Side-chain changes in a minibinder against a diguanylate cyclase

The target was a diguanylate cyclase from Nitrobacteraceae, or possibly one domain of it.

Target sequence: MLRDVTQRKLMQDELTALNGRLSQLATTDGLTELANRRTFDTFLRREYERHADISVLLLDIDYFKGYNDSMGHQAGDECLKRVAAVVAAATVNTAALSARYGGEEFAIILPGETEAEALIVAEAVRLGVRALKIPNAAARGYLSVSIGVSDRDARTPNEATLVGEADLALYEAKRQGRDRVVAYSALPHEYFDNGLIQHG

Starting minibinder sequence: MSKSLERLLERAESIKDAFLKFVKEGPDDLSKEDVEEIVDGISNFTDKLEDLIENSESPEDFVEAFNESDFGYSDDQLIKIYNKLKGD

Computed backbone of the complex, before any changes:
């Protein structure tokens, strides 16, 4: 009797642990432990339907290929983990989701938050990465990130548009010289006049 | 103080608190010194922003004064930020 109860408990604990590990593999990035791209997409789709205000940040590490080329991939992996820690800290104990969106790309979903609130989150992350003081010869200075911000407004038709708008803002942040935050709403007039945004 | 500026400053305080809690409860990837510098950076940014929003009389004055702080925003971004934060 006691041995049977103990063995059943051990098996139940192992199944719970296995299910927990499978869930983590399906939802998180193995290097950074942030949400993965799939979880980002699912979370955004759900929260977009639930909130009138919602914002997205897309982030790229500036000159990261050059950093990897000069310092090696192990240093690059450590750099990714340190940047991810800044991103996670900026969103801890909130409704936000932080994700590794690509190899050197991170993303944040801010349900129920406006552009103004998203800008301060973005600036906190940008300053946080700078404060790590990771030398990057390719940048001729310290490691930095560029950040694009979008928020839902009345004309935003769906969640995919919100991501596309953040991506355009991120592109502009890089074009302006990197190490900065750009909001989609602040894109230069040329984006709207030359057709870059007319389909997006 | 406009409502938009007030919300932004409250959000900034929340973020600073989150970083401080992250050091106590999170992974050991950020040192206490890293977090203190991040918190100081956020404070410097928001103090400058608040001061300039409250004391500038035009978007152009705001842009000129803000650019002296070397935060890397374009003039167009700064004009839109000013109008949003001043006009609430």
């Amino acid at each position: 009797m006691l041995r049977d109860v103990t063995q059943r408990k051990l098996m139940q604990d192992e199944l719970t642990a296995l299910n927990g590990r499978l869930s983590q593999l399906a939802t998180t990035d193995g290097l950074t432990e942030l949400a993965n791209r799939r979880t980002f997409d699912t979370f955004l789709r759900r929260e977009y339907e639930r909130h009138a205000d919602i914002s997205v940040l897309l982030l790229d590490i500036d000159y990261f290929k050059g950093y990897n080329d000069s310092m090696g991939h192990q240093a690059g992996d450590e750099c990714l983990k340190r940047v991810a820690a800044v991103v996670a800290a900026a969103t801890v104990n909130t409704a936000a989701l932080s994700a590794r969106y690509g190899g050197e790309e991170f993303a944040i979903i801010l349900p129920g938050e406006t552009e103004a609130e998203a800008l301060i989150v973005a600036e906190a992350v940008r300053l946080g990465v700078r404060a790590l003081k990771i030398p990057n010869a390719a940048a001729r200075g310290y490691l930095s990130v560029s950040i694009g911000v979008s928020d839902r407004d009345a004309r935003t038709p769906n969640e995919a548009t919100l991501v596309g708008e953040a991506d355009l803002a991120l592109y502009e942040a890089k074009r302006q010289g990197r190490d900065r935050v750009v909001a989609y709403s602040a894109l230069p007039h040329e984006y709207f006049d030359n057709g870059l945004i007319q389909h997006g | 103080m406009s409502k938009s500026l007030e919300r932004l400053l409250e959000r900034a305080e929340s973020i600073k608190d989150a970083f401080l809690k992250f050091v106590k409860e999170g992974p050991d990837d950020l040192s206490k010194e890293d977090v203190e510098e991040i918190v100081d950076g956020i404070s410097n940014f928001t103090d400058k922003l608040e001061d300039l929003i409250e004391n500038s009389e035009s978007p152009e004055d705001f842009v000129e004064a803000f650019n002296e702080s070397d935060f890397g925003y374009s003039d167009d971004q700064l004009i839109k930020i000013y109008n949003k934060l001043k006009g609430d």

However plausible, all structures and binding effects described here were predicted, not measured.

The first candidate, E25Q, left predicted binding essentially unchanged and was not kept. In the binder's first helix, Glu25 had only grazed the target's Asn93, and glutamine made no lasting contact. The charge at this peripheral position seemed to matter little.

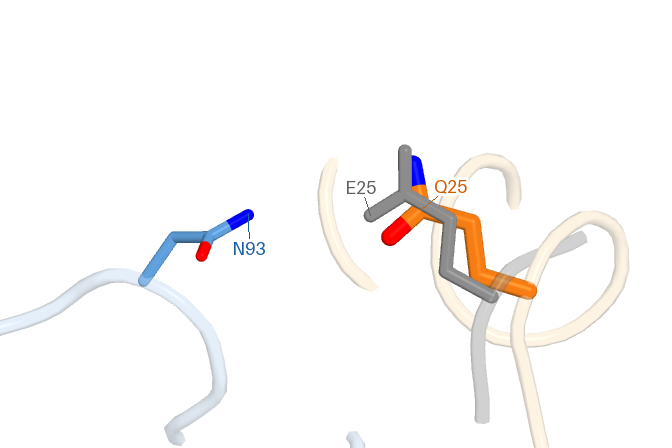
E25Q beside the target's Asn93, with the old side chain in gray, the new one in orange and the target residue in blue. Here and below, any dashes link polar atoms that lie close in one sampled model; a bond that most other predictions lack is treated as absent in the text.

A12N was predicted to destabilize the complex and was dropped. Ala12, also in the first helix, had rested against the target's Ile120, which asparagine only brushed, although the binder's Phe71 gained a contact with target Glu123. A larger, polar amide was probably a poor substitute for a methyl group beside a hydrocarbon side chain.

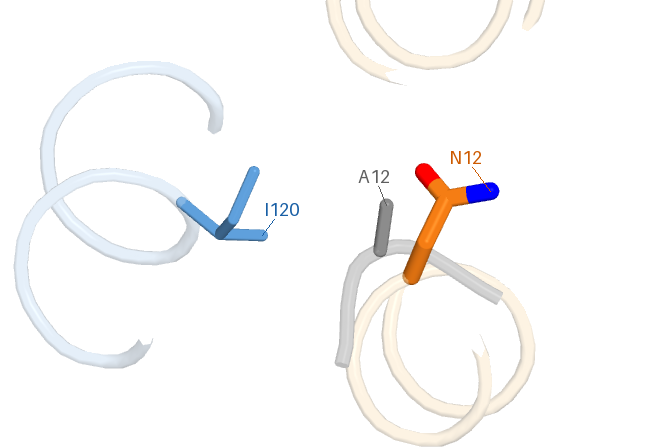
A12N with the target's Ile120.

F19L gave a poorer predicted binder, so phenylalanine stayed. From the first helix, its ring had spanned Val86, Ala89 and Ala90 on a target helix, whereas leucine reached only Ala89. Hydrophobic character alone was apparently insufficient: a patch of such short side chains seemed to need a broad partner to cover it.

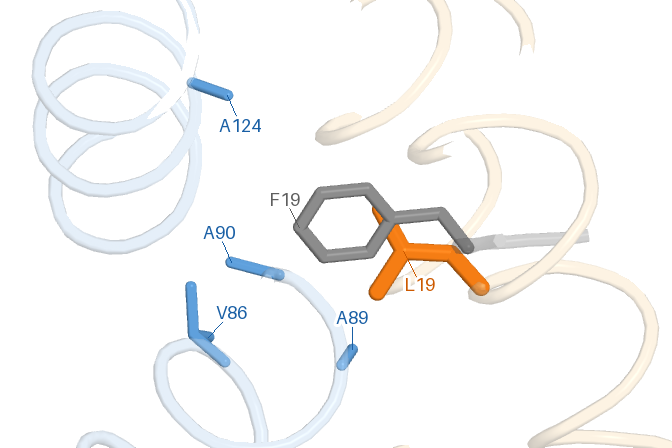
F19L with the target's Val86, Ala89, Ala90 and Ala124.

S14D and L78V together made no appreciable difference to the score, and neither was retained. Position 14 in the binder's first helix and position 78 in its fourth had no persistent contact with the target before or after, which may be why a new charge and a smaller hydrophobic side chain were tolerated.

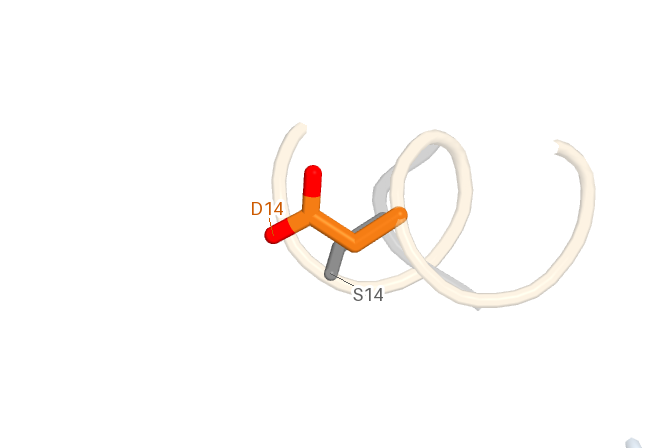
S14D, with no target residue near enough to be drawn.

D34Q with K84Q was predicted to boost binding, and this candidate replaced the starting design as the parent. In the second helix, Asp34 gave up a salt bridge to the target's Arg82, and glutamine lay loosely against Arg82, Ala131 and Leu132. In the fourth, where Lys84 had found no regular partner, Gln84 skimmed target Glu115 and Ala116. The binder's Arg7 and Ile38 also gained packing against target Glu117 and Ala131, respectively. Exposed salt bridges often return little for the water they displace, which could explain why this one was dispensable, but neither change could be credited alone.

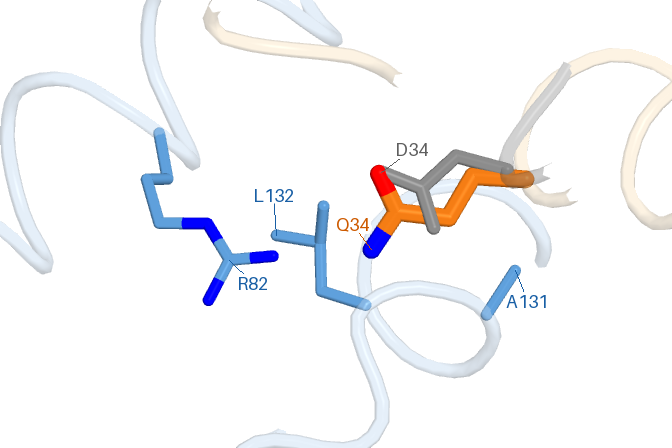
D34Q with the target's Arg82, Ala131 and Leu132.

I15A was level with the new parent by the score and was not adopted. Ile15 in the first helix had fitted against the target's Ile120, Val121 and Ala124, while alanine kept just a faint contact with Ile120. The binder's Thr46 also left Ile120, and its Asp28 came near the like-charged target Glu78. The contacts did not explain why all this cost so little.

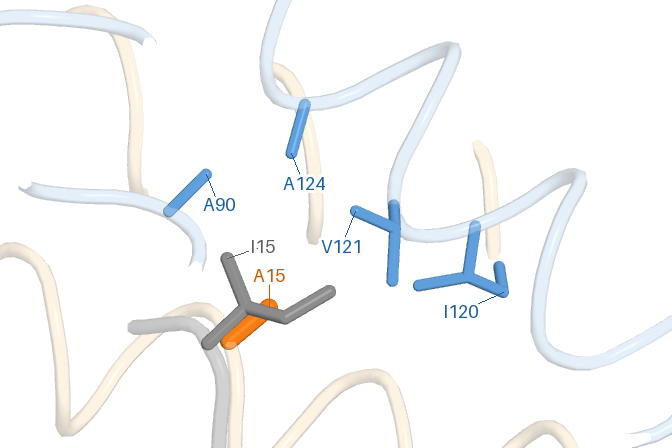
I15A with the target's Ala90, Ile120, Val121 and Ala124.

The combination of I15F and D29N was predicted to diminish binding sharply and was rejected. Phenylalanine lost the close fit of Ile15 and only glanced off target Ala90 and Ala124. Nearby, the binder's Arg11 came away from target Glu117 and Ile120, and its Ala12 from Ile120. In the loop after the first helix, residue 29 exchanged packing against target Ala85 for a backbone hydrogen bond to Arg82. New contacts from the binder's Leu30, Lys80 and Gln84 did not compensate. The ring may have been too bulky to let the helix settle, although D29N could have shared the blame.

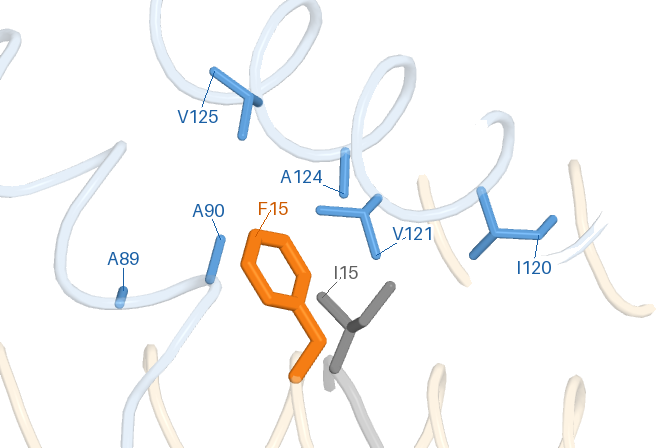
I15F among target residues including Ala90, Ile120, Val121 and Ala124.

R7Y was inferior by the score and was set aside. Near the start of the first helix, tyrosine lay against the target's Glu117 as arginine had, but lacked the positive charge that had made a salt bridge there in the starting design. The binder's Arg11 and Ala12 also lost their hold on target Ile120, and its Ile15 on Ala124. Arginine may have helped to position this stretch of helix against an acidic part of the target.

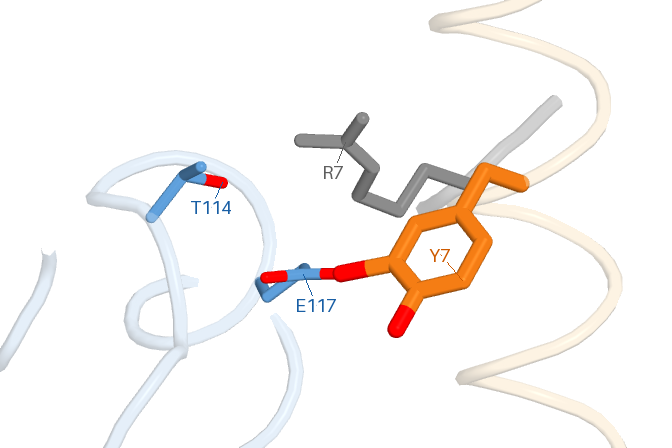
R7Y with the target's Thr114 and Glu117.

A18S, F22Y and D76R were jointly predicted to stabilize the complex, and all passed into the parent. In the first helix, Ala18 had hardly reached target Ala89 and Val92, whereas serine formed a hydrogen bond to the Val92 backbone. The ring at position 22 shifted from target Ala85 and Ala89 to Ala88 and Ala89. In the fourth helix, Asp76 had just met target Ala186, but arginine stretched along Ala186, Leu187 and Pro188. A hydroxyl suits an exposed loop backbone, and arginine's long stem can cover nonpolar groups, but the separate contributions remained unknown.

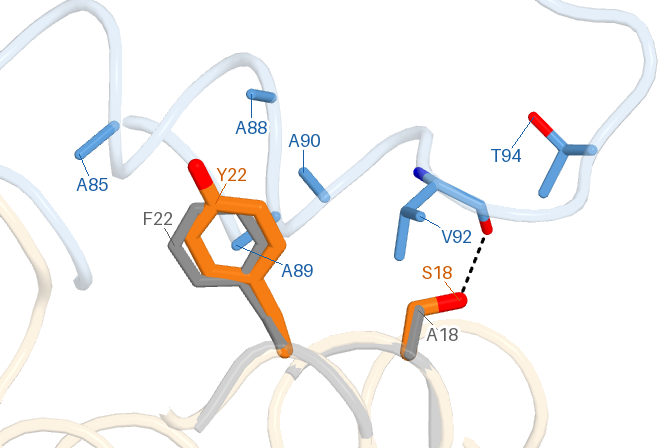
F22Y and A18S with target residues including Ala85, Ala88, Ala89 and Val92.

A candidate bearing R11K, A12I and F19L was a far poorer predicted binder and went no further. All three changes lay in the first helix. Lys11 preserved the salt bridge to target Glu113 but lost arginine's contacts with Ile120 and Val121. Ile12 met target Ile120 as alanine had, and Leu19 again covered only Ala89. Other packing loosened, including that of the binder's Ile15 against target Ala124. F19L had already been unfavorable alone, and extra bulk at position 12 may have compounded the loss.

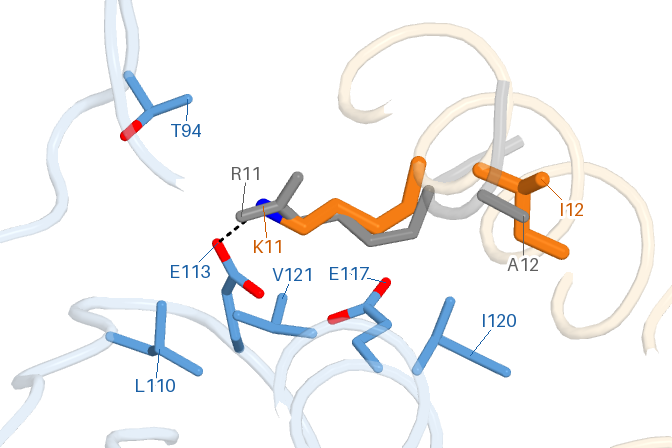
R11K and A12I with target residues including Glu113, Glu117, Ile120 and Val121.

With R11N, R76L and K80R, predicted binding held steady, and the parent stood. The short Asn11 forfeited the salt bridge to target Glu113 and the packing against Ile120 and Val121, while Leu76 retained only target Ala186. In the fourth helix, Lys80 had leaned on target Ser185 and Ala186, and arginine left Ala186 but added a hydrogen bond to Ser185 and a salt bridge to Glu115. These gains may have offset the losses, or the lost contacts may have been worth little.

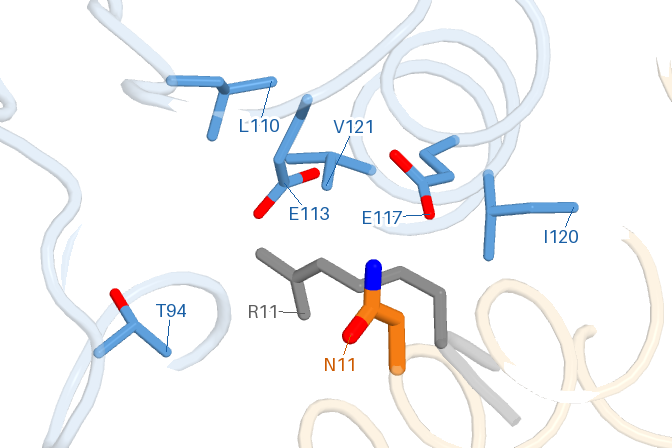
R11N with target residues including Glu113, Glu117, Ile120 and Val121.

I38M was superior by the score and became the parent. From the second helix, isoleucine had contacted the target's Gly128 and Ala131, and the longer, flexible methionine reached Leu132 as well. The binder's Gln34 gained a hydrogen bond to the backbone of that leucine, although its Ser18 lost the bond to target Val92. A closer fit around the end of this target helix was a plausible source of the benefit.

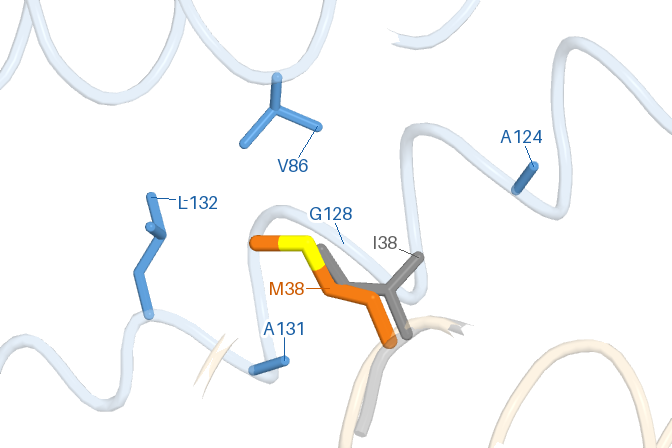
I38M with target residues including Gly128, Ala131 and Leu132.

R76N paired with Q77N was predicted to diminish binding, and both were discarded. In the fourth helix, Asn76 gained a hydrogen bond to the backbone of target Ala186 but no longer reached Pro188. Asn77 kept glutamine's bond to the target's Val181 backbone and added one to Ala183, while losing contact with Ala186. Farther off, the bond between binder Gln34 and target Leu132 disappeared. Because new hydrogen bonds largely replace bonds to water, they may not have repaid the surface left uncovered by shorter side chains.

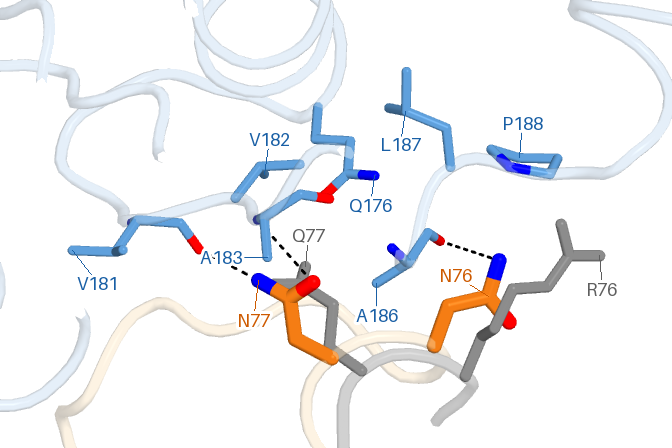
Q77N and R76N with target residues including Val181, Ala183, Ala186 and Pro188.

Together, R7K, F45E and I81L were predicted to destabilize the complex and were not taken forward. Lys7 stayed against target Glu117 without the salt bridge that arginine made in this parent. Phe45 in the second helix had covered target Ile120 and Glu123, but glutamate merely grazed Leu127. In the fourth helix, Leu81 traded isoleucine's packing against target Leu119 for a marginal contact with Ala116. Replacing a ring with a carboxylate beside hydrophobic and acidic residues looked especially unsuitable, though any of the changes could have contributed.

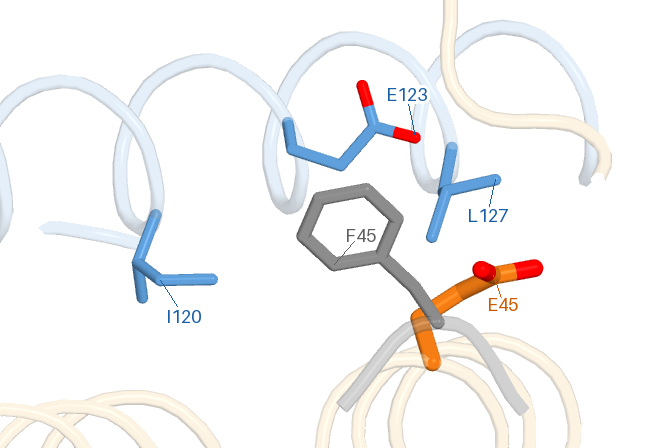
F45E with the target's Ile120, Glu123 and Leu127.

L8V, R11K and M38T yielded a better predicted binder and were carried forward. In the first helix, Val8 kept leucine's contacts with target Ala116 and Ile120. Lys11 maintained the salt bridge to target Glu113 but withdrew from Ile120 and Val121, and Thr38 held only Gly128 of methionine's partners. Meanwhile, the binder's Ile15, Lys21 and Asp29 gained contacts with target Ile120, Asn93 and Ala85, respectively. Contacts at the changed positions did not account for the improvement, though smaller side chains may have let the binder settle differently.

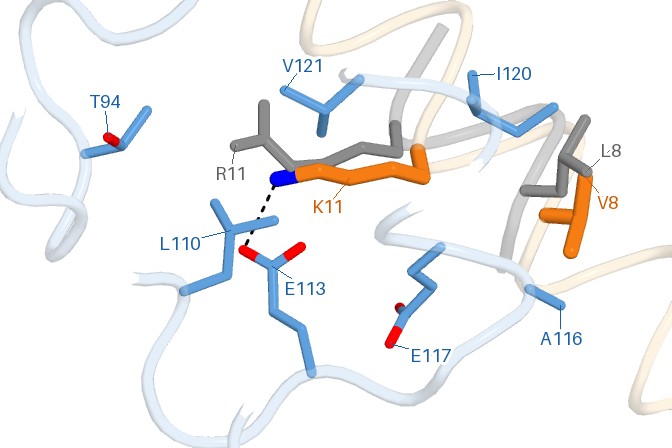
R11K and L8V with target residues including Glu113, Ala116, Glu117 and Ile120.

K21L was predicted neither to boost nor to diminish binding, so lysine remained. Both side chains reached from the first helix to lie against the target's Asn93, suggesting that this contact did not depend on charge.

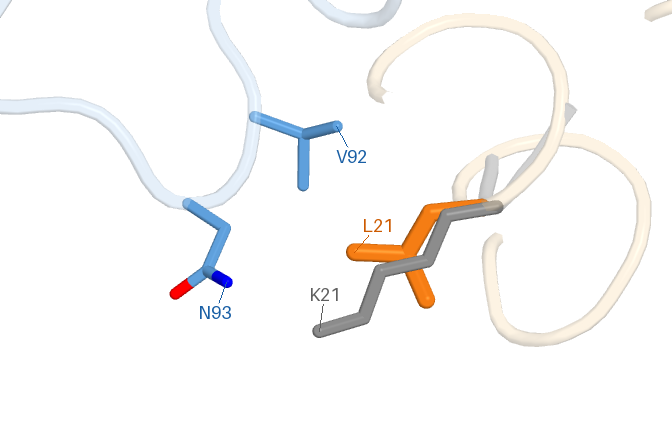
K21L with the target's Val92 and Asn93.

The best design overall was therefore the parent formed by L8V, R11K and M38T. It differed from the start by L8V, R11K, A18S, F22Y, D34Q, I38T, D76R and K84Q, and was a far better predicted binder, with a confidently modelled interface.

Final sequence: MSKSLERVLEKAESIKDSFLKYVKEGPDDLSKEQVEETVDGISNFTDKLEDLIENSESPEDFVEAFNESDFGYSDRQLIKIYNQLKGD

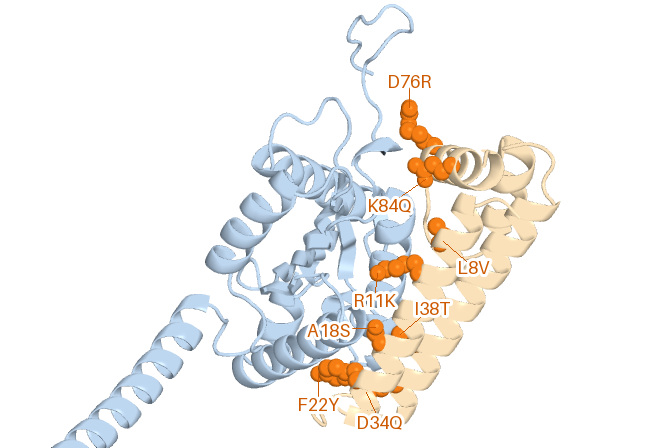
The whole final complex, with the target in pale blue, the binder in pale orange and side chains that differ from the start as orange spheres.

Against this target, the predictions favored nonpolar coverage of its helices with side chains of suitable size. The clearest preferences were for the binder's broad Phe19 over target Val86, Ala89 and Ala90, and its small Ala12 near Ile120. The binder's Val8, Ile15, Ile42 and Phe45 covered the target surface around Ile120 and Ala124, although position 15 also tolerated alanine. Opposite target Gly128, position 38 did better with methionine than isoleucine, yet accepted threonine alongside other changes.

Around this core, the predictions favored arginine at binder position 7, facing target Glu117. Position 11 paired with target Glu113 as either arginine or lysine and seemed less demanding. The binder's Tyr73 hydrogen-bonded to target Glu123, and its long Arg76, Gln77 and Lys80 lay along the target segment from Val182 to Pro188. The predictions disfavored tyrosine at binder position 7, asparagine at 12 and leucine at 19. On the less certain evidence of combined changes, they also argued against a bulky ring at 15, an acid at 45, and shortening both 76 and 77, even in return for extra hydrogen bonds.